# Fitting a nanobody to a dehydratase

A charged glutamate sits on a helix among largely hydrophobic side chains at this site on the target, 3-hydroxyacyl-[acyl-carrier-protein] dehydratase from Hyphomicrobiales. The binder is a 119-residue nanobody. Every structure and outcome here is a computed prediction, untested by experiment.

Target sequence: MRLEYFDIIDSVDVFDLEKGHVEATSTIPDESPVFEGHFPGYPIMPGVLLLEMMNHTAGYLLLGMNNFGRLPFFAGAKKVKIRSFALPGMVMKSTCDLVHDGSGFSITRNSIHIDGKLIADAELTMMLMDFPSPELPVLVRERARRHGVEMGMMS

Starting binder: ELQLVESGGGLVQAGGSLTVSCAASGFIPTALLSGWSRQAPGKERELVAAIDILGNTIYADTVKGRFTISRDNAKNTLYLQMNSLKPEDTAMYYCAKLVSIGILSVTYWGQGTQVTVSG

A model of the two together, with the target as the first chain:
Amino acid sequence: MRLEYFDIIDSVDVFDLEKGHVEATSTIPDESPVFEGHFPGYPIMPGVLLLEMMNHTAGYLLLGMNNFGRLPFFAGAKKVKIRSFALPGMVMKSTCDLVHDGSGFSITRNSIHIDGKLIADAELTMMLMDFPSPELPVLVRERARRHGVEMGMMS
Amino acid sequence: ELQLVESGGGLVQAGGSLTVSCAASGFIPTALLSGWSRQAPGKERELVAAIDILGNTIYADTVKGRFTISRDNAKNTLYLQMNSLKPEDTAMYYCAKLVSIGILSVTYWGQGTQVTVSG
């Protein structure tokens, strides 16, 4: 995980477009500029970054479903619950399941577990939009490859 | 294209108050995190205050109790109310918003608004 660049996913472990299901893993780093401000002497993963991990996991699902042809923009979150602290060194498992896909937006159900314990969950809304520049499809595809998403399955 | 525009900066005497605001000049995706940073001459940019989509706020120790960050969701505008201003608060104040776009986290920055505290 690279919190300073908001590259919050280490790997995509399950990428099942037929079931509308994605699982991703990330290890919280021991040191980060984030922890210098949140909180000195007691580093805790901010809830907004847990939500962003959920967003990226949903992003993989929705990008895969539209063959990386359109970009999901985060539009909102509902039923957000942060149930436990996520601390440095812990391994997060982020799960996304499709709830609705249509009419230019999608809804997903997302959760994060640490050691099998539910830490956070939310319902996310994404707007599917065209890529705003020709450089972004290249960047997105390269990042997906680094996280273990096979591009050949996107035909 | 999204651009963030700060306004409300100016010259104010020590002990005074000032509100700076930040608005978008185009379409803006929902921000996960919005905030204010500042940079004084010869110093590094530092976080002043932030508010996330969940309503949680964080403040630098140097401004706690004096500054208040807020949002107007209907106007999609971010505010920083600065009270009991000190000469040390003199800086260029920058608005920033973090948005989630696909599998990317993108931070948009404004051009800044100058706040100068005299006396």

Numbering is sequential along each chain, with no antibody scheme. The glutamate is target E52, initially met by binder L32 in the CDR1 loop and by S100 and S105 in CDR3. Each mutant is made from, and compared with, the best design so far, called the template.

## L54N+S100A

Would L54N+S100A hurt binding to the target?

Result: Yes, it is predicted to hurt. In the template, L54 in CDR2 touches target V80, while S100 hydrogen-bonds to target E52 and the F74 backbone. Neither new residue keeps a steady contact, and the binder sits differently. Either replacement could be responsible, and neither is kept.

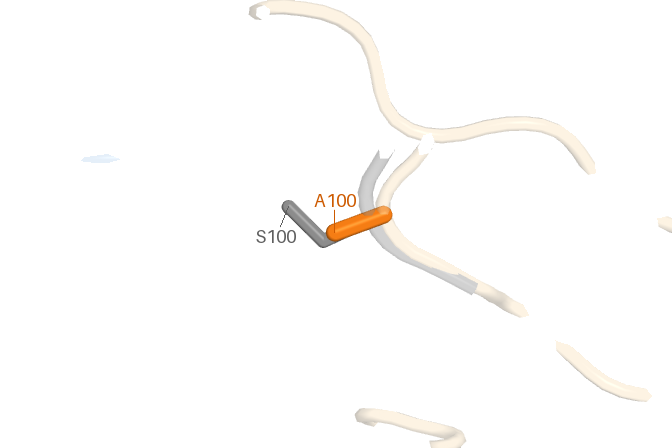
S100A, with the old binder laid onto the new pose, shows the old side chain in gray and the new in orange; target residues, blue in other close-ups, are too distant to draw. These views use one predicted model apiece and draw its polar contacts as dashes; the discussion ignores those that don't recur across predictions.

## G102K

Does binding survive G102K intact?

Result: No, predicted binding weakens greatly, and the template stays. Binder G102 in CDR3 makes a backbone hydrogen bond with target P72. With lysine, the binder cannot be placed reliably. A long, charged side chain plausibly fits poorly where the backbones approach so closely.

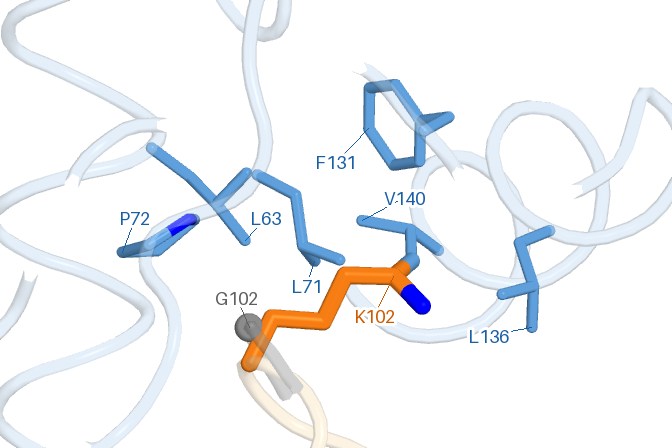
G102K is shown with target L63, L71, P72 and V140.

## S100L+G102F

Does S100L+G102F gain or lose affinity compared with the template?

Result: It loses a great deal of predicted affinity and is discarded. Binder S100 and G102 tie CDR3 to the backbone of target F74 and P72, whereas the mutant has no dependable pose. Crowding along that strand is a possible cause, but the replacements cannot be judged separately.

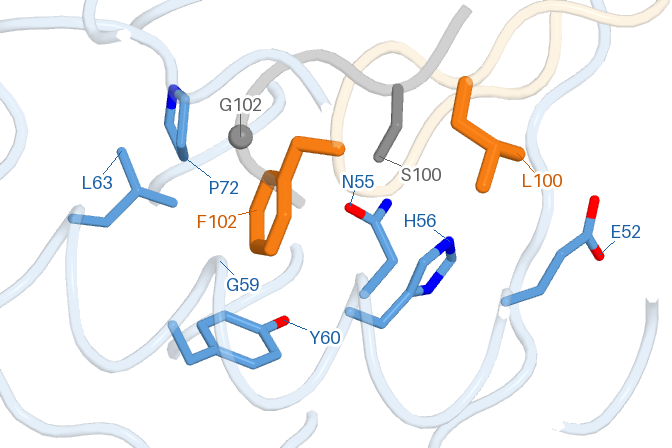
S100L+G102F is shown with target E52, N55, L63 and P72.

## S100W

How does binding shift, if at all, with S100W?

Result: The prediction shifts downward, so serine stays. Tryptophan keeps the backbone bond to target F74 and reaches L51, but rests against E52 without hydrogen-bonding to it. Elsewhere, binder L32 leaves target L51 and binder I103 leaves target A144, while contacts form with target F39 and M45. The large ring seems to disturb the surrounding fit.

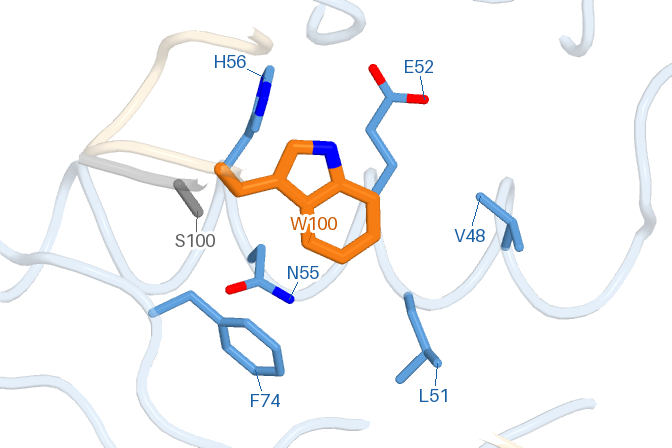
S100W is shown with target L51, E52, N55 and F74.

## I103S

Would I103S loosen the binder's hold?

Result: No, it likely has no real effect, and the template is unchanged. Binder I103 in CDR3 nestles among target helix residues G59, Y60, L63, V140, R143 and A144. Serine retains the packing with Y60 and shows backbone hydrogen bonds to target H56 and R143, which may offset the lost hydrophobic contact.

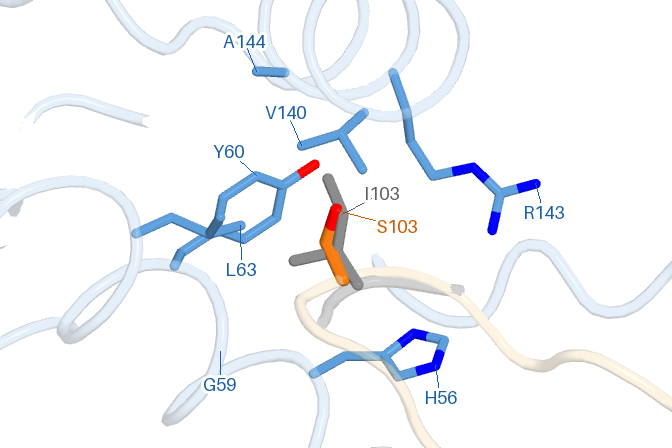
I103S is shown with target H56, Y60, V140 and R143.

## L32F+I58R+I101V

Does binding come through L32F+I58R+I101V intact?

Result: Yes, it is predicted to be about the same, and the template stays. Binder F32 keeps leucine's contacts with target V48 and E52 but loses L51 and F74. In CDR3, the smaller V101 still meets target L71 and F73. Binder position 58 in CDR2 has no steady contact either way, which may explain why a charge is tolerated.

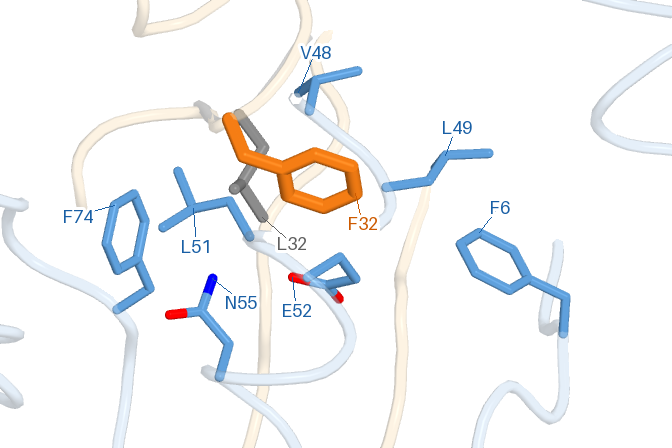
L32F is shown with target V48, L51, E52 and F74.

## L32I

Does L32I gain or lose affinity?

Result: Neither; modelled affinity is conserved, and leucine remains. Isoleucine gives up target L51 but still touches V48, E52 and F74. This patch appears to accept hydrophobic side chains of different shapes.

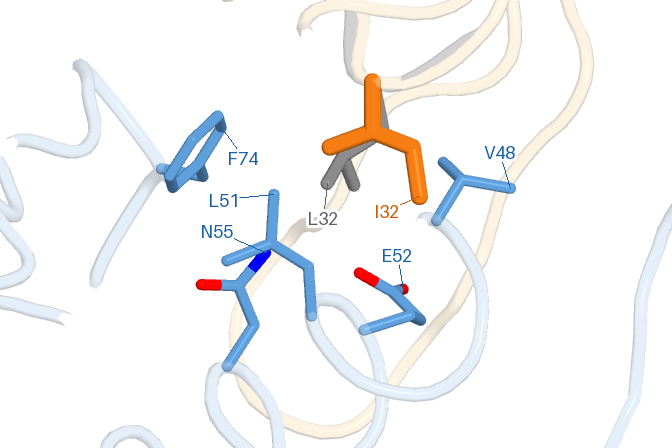
L32I is shown with target V48, L51, E52 and F74.

## T30Y

Which way, if any, does T30Y move binding?

Result: Predicted binding hardly moves, so threonine stays. Binder T30 in CDR1 lies against target F74 and A75 and hydrogen-bonds to the A75 backbone. Tyrosine loses that bond but extends to target G76, perhaps trading a polar contact evenly for broader coverage of the strand.

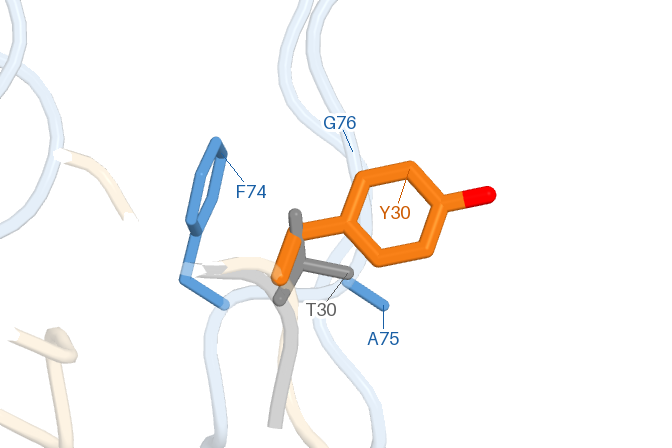
T30Y is shown with target F74, A75 and G76.

## L54F+S105T

Would L54F+S105T hurt how the binder sticks?

Result: No, it is expected to help, and this mutant becomes the template. Where leucine touches only target V80, binder F54 also reaches target G47 and V48, and neighbouring binder I53 gains target L51. Binder T105 preserves serine's contact with target F6 and hydrogen bonds to E52 and H56, adding packing against E52. Fuller hydrophobic contact may explain the gain, though neither replacement is tested alone.

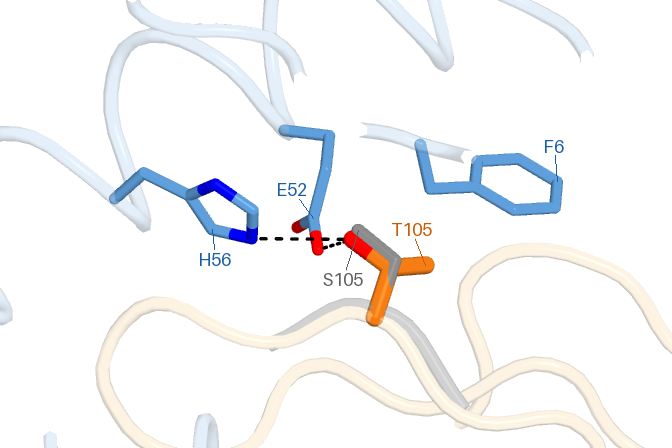
S105T is shown with target F6, E52 and H56.

## G102H

Does binding withstand G102H?

Result: No, computed binding weakens sharply, and glycine stays. In place of a complex with binder G102 bonded to the target P72 backbone, there is no trustworthy arrangement. Histidine and lysine differ in shape and chemistry yet fare alike, suggesting a need for glycine's small size or backbone freedom.

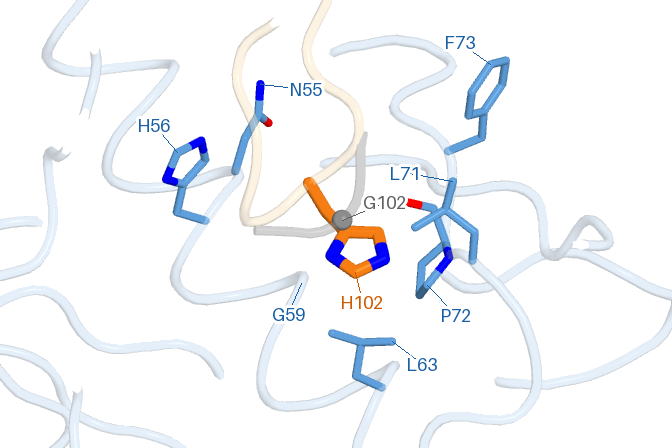
G102H is shown with target N55, G59, L63 and P72.

## A50Y+L98Y+T105S

Is affinity gained or lost with A50Y+L98Y+T105S?

Result: Predicted affinity is gained, and all three replacements enter the template. In CDR3, L98 touches target F6, whereas Y98 lies against target V48 and E52 and hydrogen-bonds to the glutamate. Tyrosine suits such a mixed surface, offering both a ring and a hydroxyl.

The restored binder S105 keeps its bonds to target E52 and H56 and pairs with the E4 backbone. Binder T107 likewise pairs with target R2, while binder L47 and I58 reach target F39 and M45, respectively, and binder F54 loses target V48. Position 50 in CDR2 has no steady contact before or after. No single replacement can take the credit.

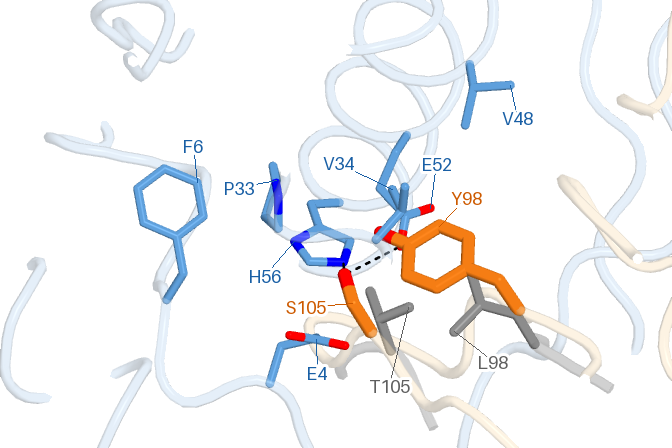
L98Y+T105S is shown with target E4, F6, V48, E52 and H56.

## S100P

How does binding shift, if at all, with S100P?

Result: The prediction shifts upward, and P100 joins the template. Proline gives up serine's hydrogen bonds to target E52 and the F74 backbone, and rests against N55 and F74. Binder L32 gains target V48, while binder L104 loses target L139. These contacts do not readily explain the gain. Proline's compact ring may hold CDR3 in a suitable shape while binder Y98 and S105 satisfy the glutamate.

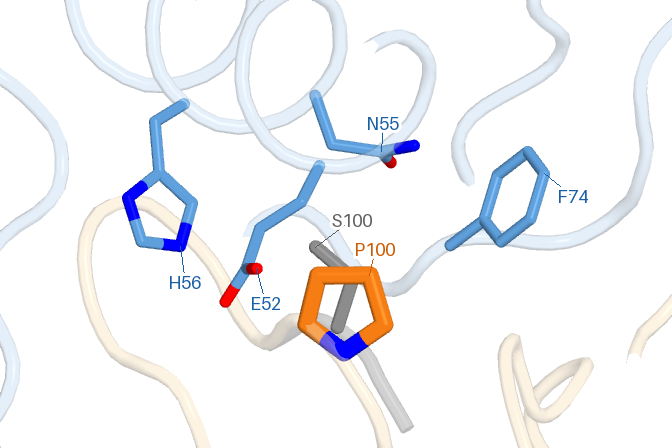
S100P is shown with target E52, N55, H56 and F74.

## Y50M+I53P

Would Y50M+I53P harm binding?

Result: Yes, it is predicted to, and the template stands. Binder Y50 by now touches target F35; methionine keeps that contact and adds target Y42. Binder I53 leans on target L51 and F74, but proline only grazes V48. Binder L33 also loses target F35. Lost hydrophobic packing at position 53 is a plausible cause, although methionine may contribute.

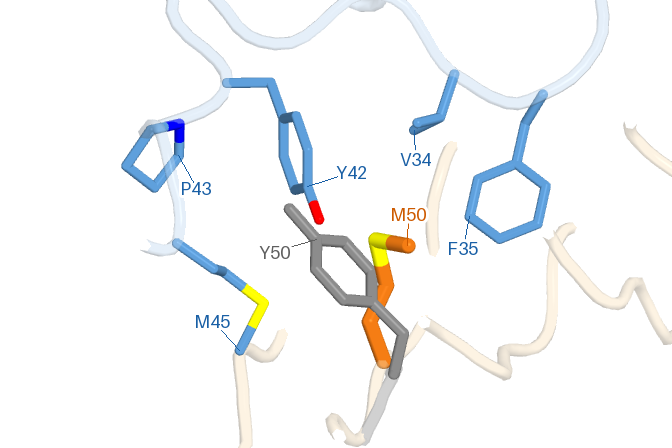
Y50M is shown with target F35, Y42 and M45.

## Y98R+G102F+V106A

Does binding survive Y98R+G102F+V106A intact?

Result: No, modelled binding weakens greatly, and none of these CDR3 replacements is kept. Binder R98 exchanges tyrosine's hydrogen bond to target E52 for a salt bridge. Binder F102 keeps the backbone bond to target P72 and adds packing with L63, L71, L136 and V140. Binder position 106 moves from target M1 to Y5, and binder L33 and Y50 lose target F35.

The contacts alone do not explain so large a drop. Strain from replacing G102 would fit the other mutants at that position, but remains an inference.

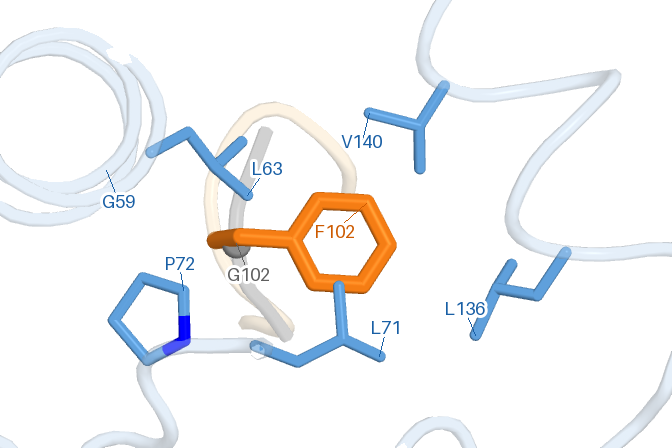
G102F is shown with target L63, L71, P72, L136 and V140.

## I103Y+V106N

Does I103Y+V106N gain or lose affinity?

Result: It loses much of its predicted affinity and is set aside. In the template, I103 fits between target helices and V106 touches target M1. The mutant yields no reliable pose to inspect. Since serine is tolerated at 103 in an earlier template, tyrosine may be too large, though the polar N106 could also matter.

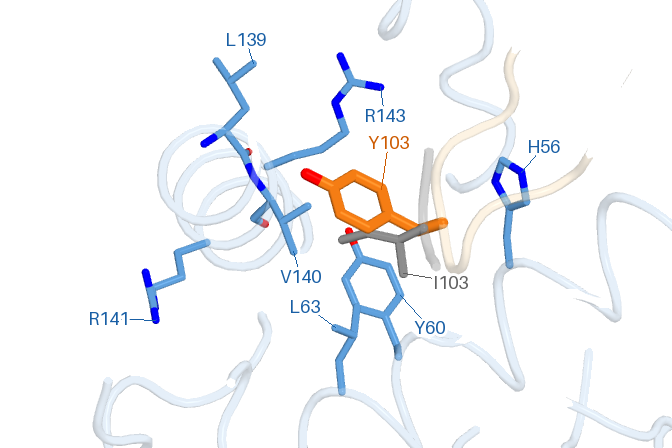
I103Y is shown with target Y60, L63, V140 and R143.

## P100L+Y108F

How does binding respond to P100L+Y108F?

Result: It is predicted to fall, so the template stays. Binder L100 touches target E52 and N55 and restores the F74 backbone bond, but loses proline's packing against F74. Binder L33 and Y50 lose target F35, and binder I53 loses target L51. Either ring at binder position 108 touches target M1, so the bulkier, more flexible leucine is the likelier cause, though it is not isolated.

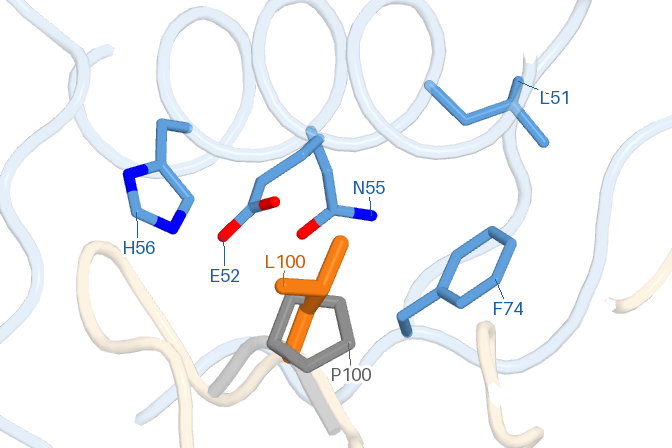
P100L is shown with target E52, N55 and F74.

## What this target wants

The best design carries A50Y+L54F+L98Y+S100P. It is predicted to bind far better than the start, with a confidently modelled interface.

Final binder: ELQLVESGGGLVQAGGSLTVSCAASGFIPTALLSGWSRQAPGKERELVAYIDIFGNTIYADTVKGRFTISRDNAKNTLYLQMNSLKPEDTAMYYCAKYVPIGILSVTYWGQGTQVTVSG

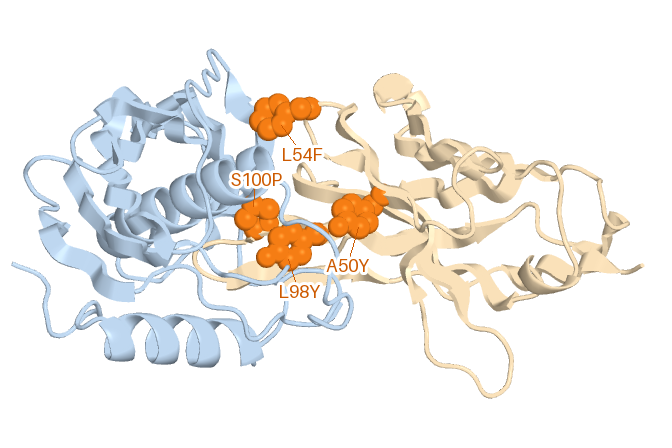
The final complex shows the target in pale blue and the binder in pale orange, with side chains that differ from the start as orange spheres.

The predictions favor a CDR3 that fits closely along target L71 to F74, with proline at binder position 100, an aliphatic side chain at 101 and glycine at 102. Around target E52, they favor hydroxyl groups: tyrosine at binder 98 and serine or threonine at 105. Binder I103 fills the space between target helices, although serine does about as well, and the backbones of binder S105 and T107 hold the target's N-terminus.

In CDR2, the favored designs set hydrophobic I53 and aromatic F54 against the patch around target L51, F74 and V80, with binder Y50 on target F35. Support for these residues, and for Y98, comes from combined replacements. CDR1 is more forgiving, accepting tyrosine at 30 and other hydrophobic residues at 32.

The predictions argue most strongly against replacing binder G102. They also disfavor bulky residues at 100 and, less certainly, proline at 53 and tyrosine at 103. Extra contacts help little when they come at the expense of the loops' fit.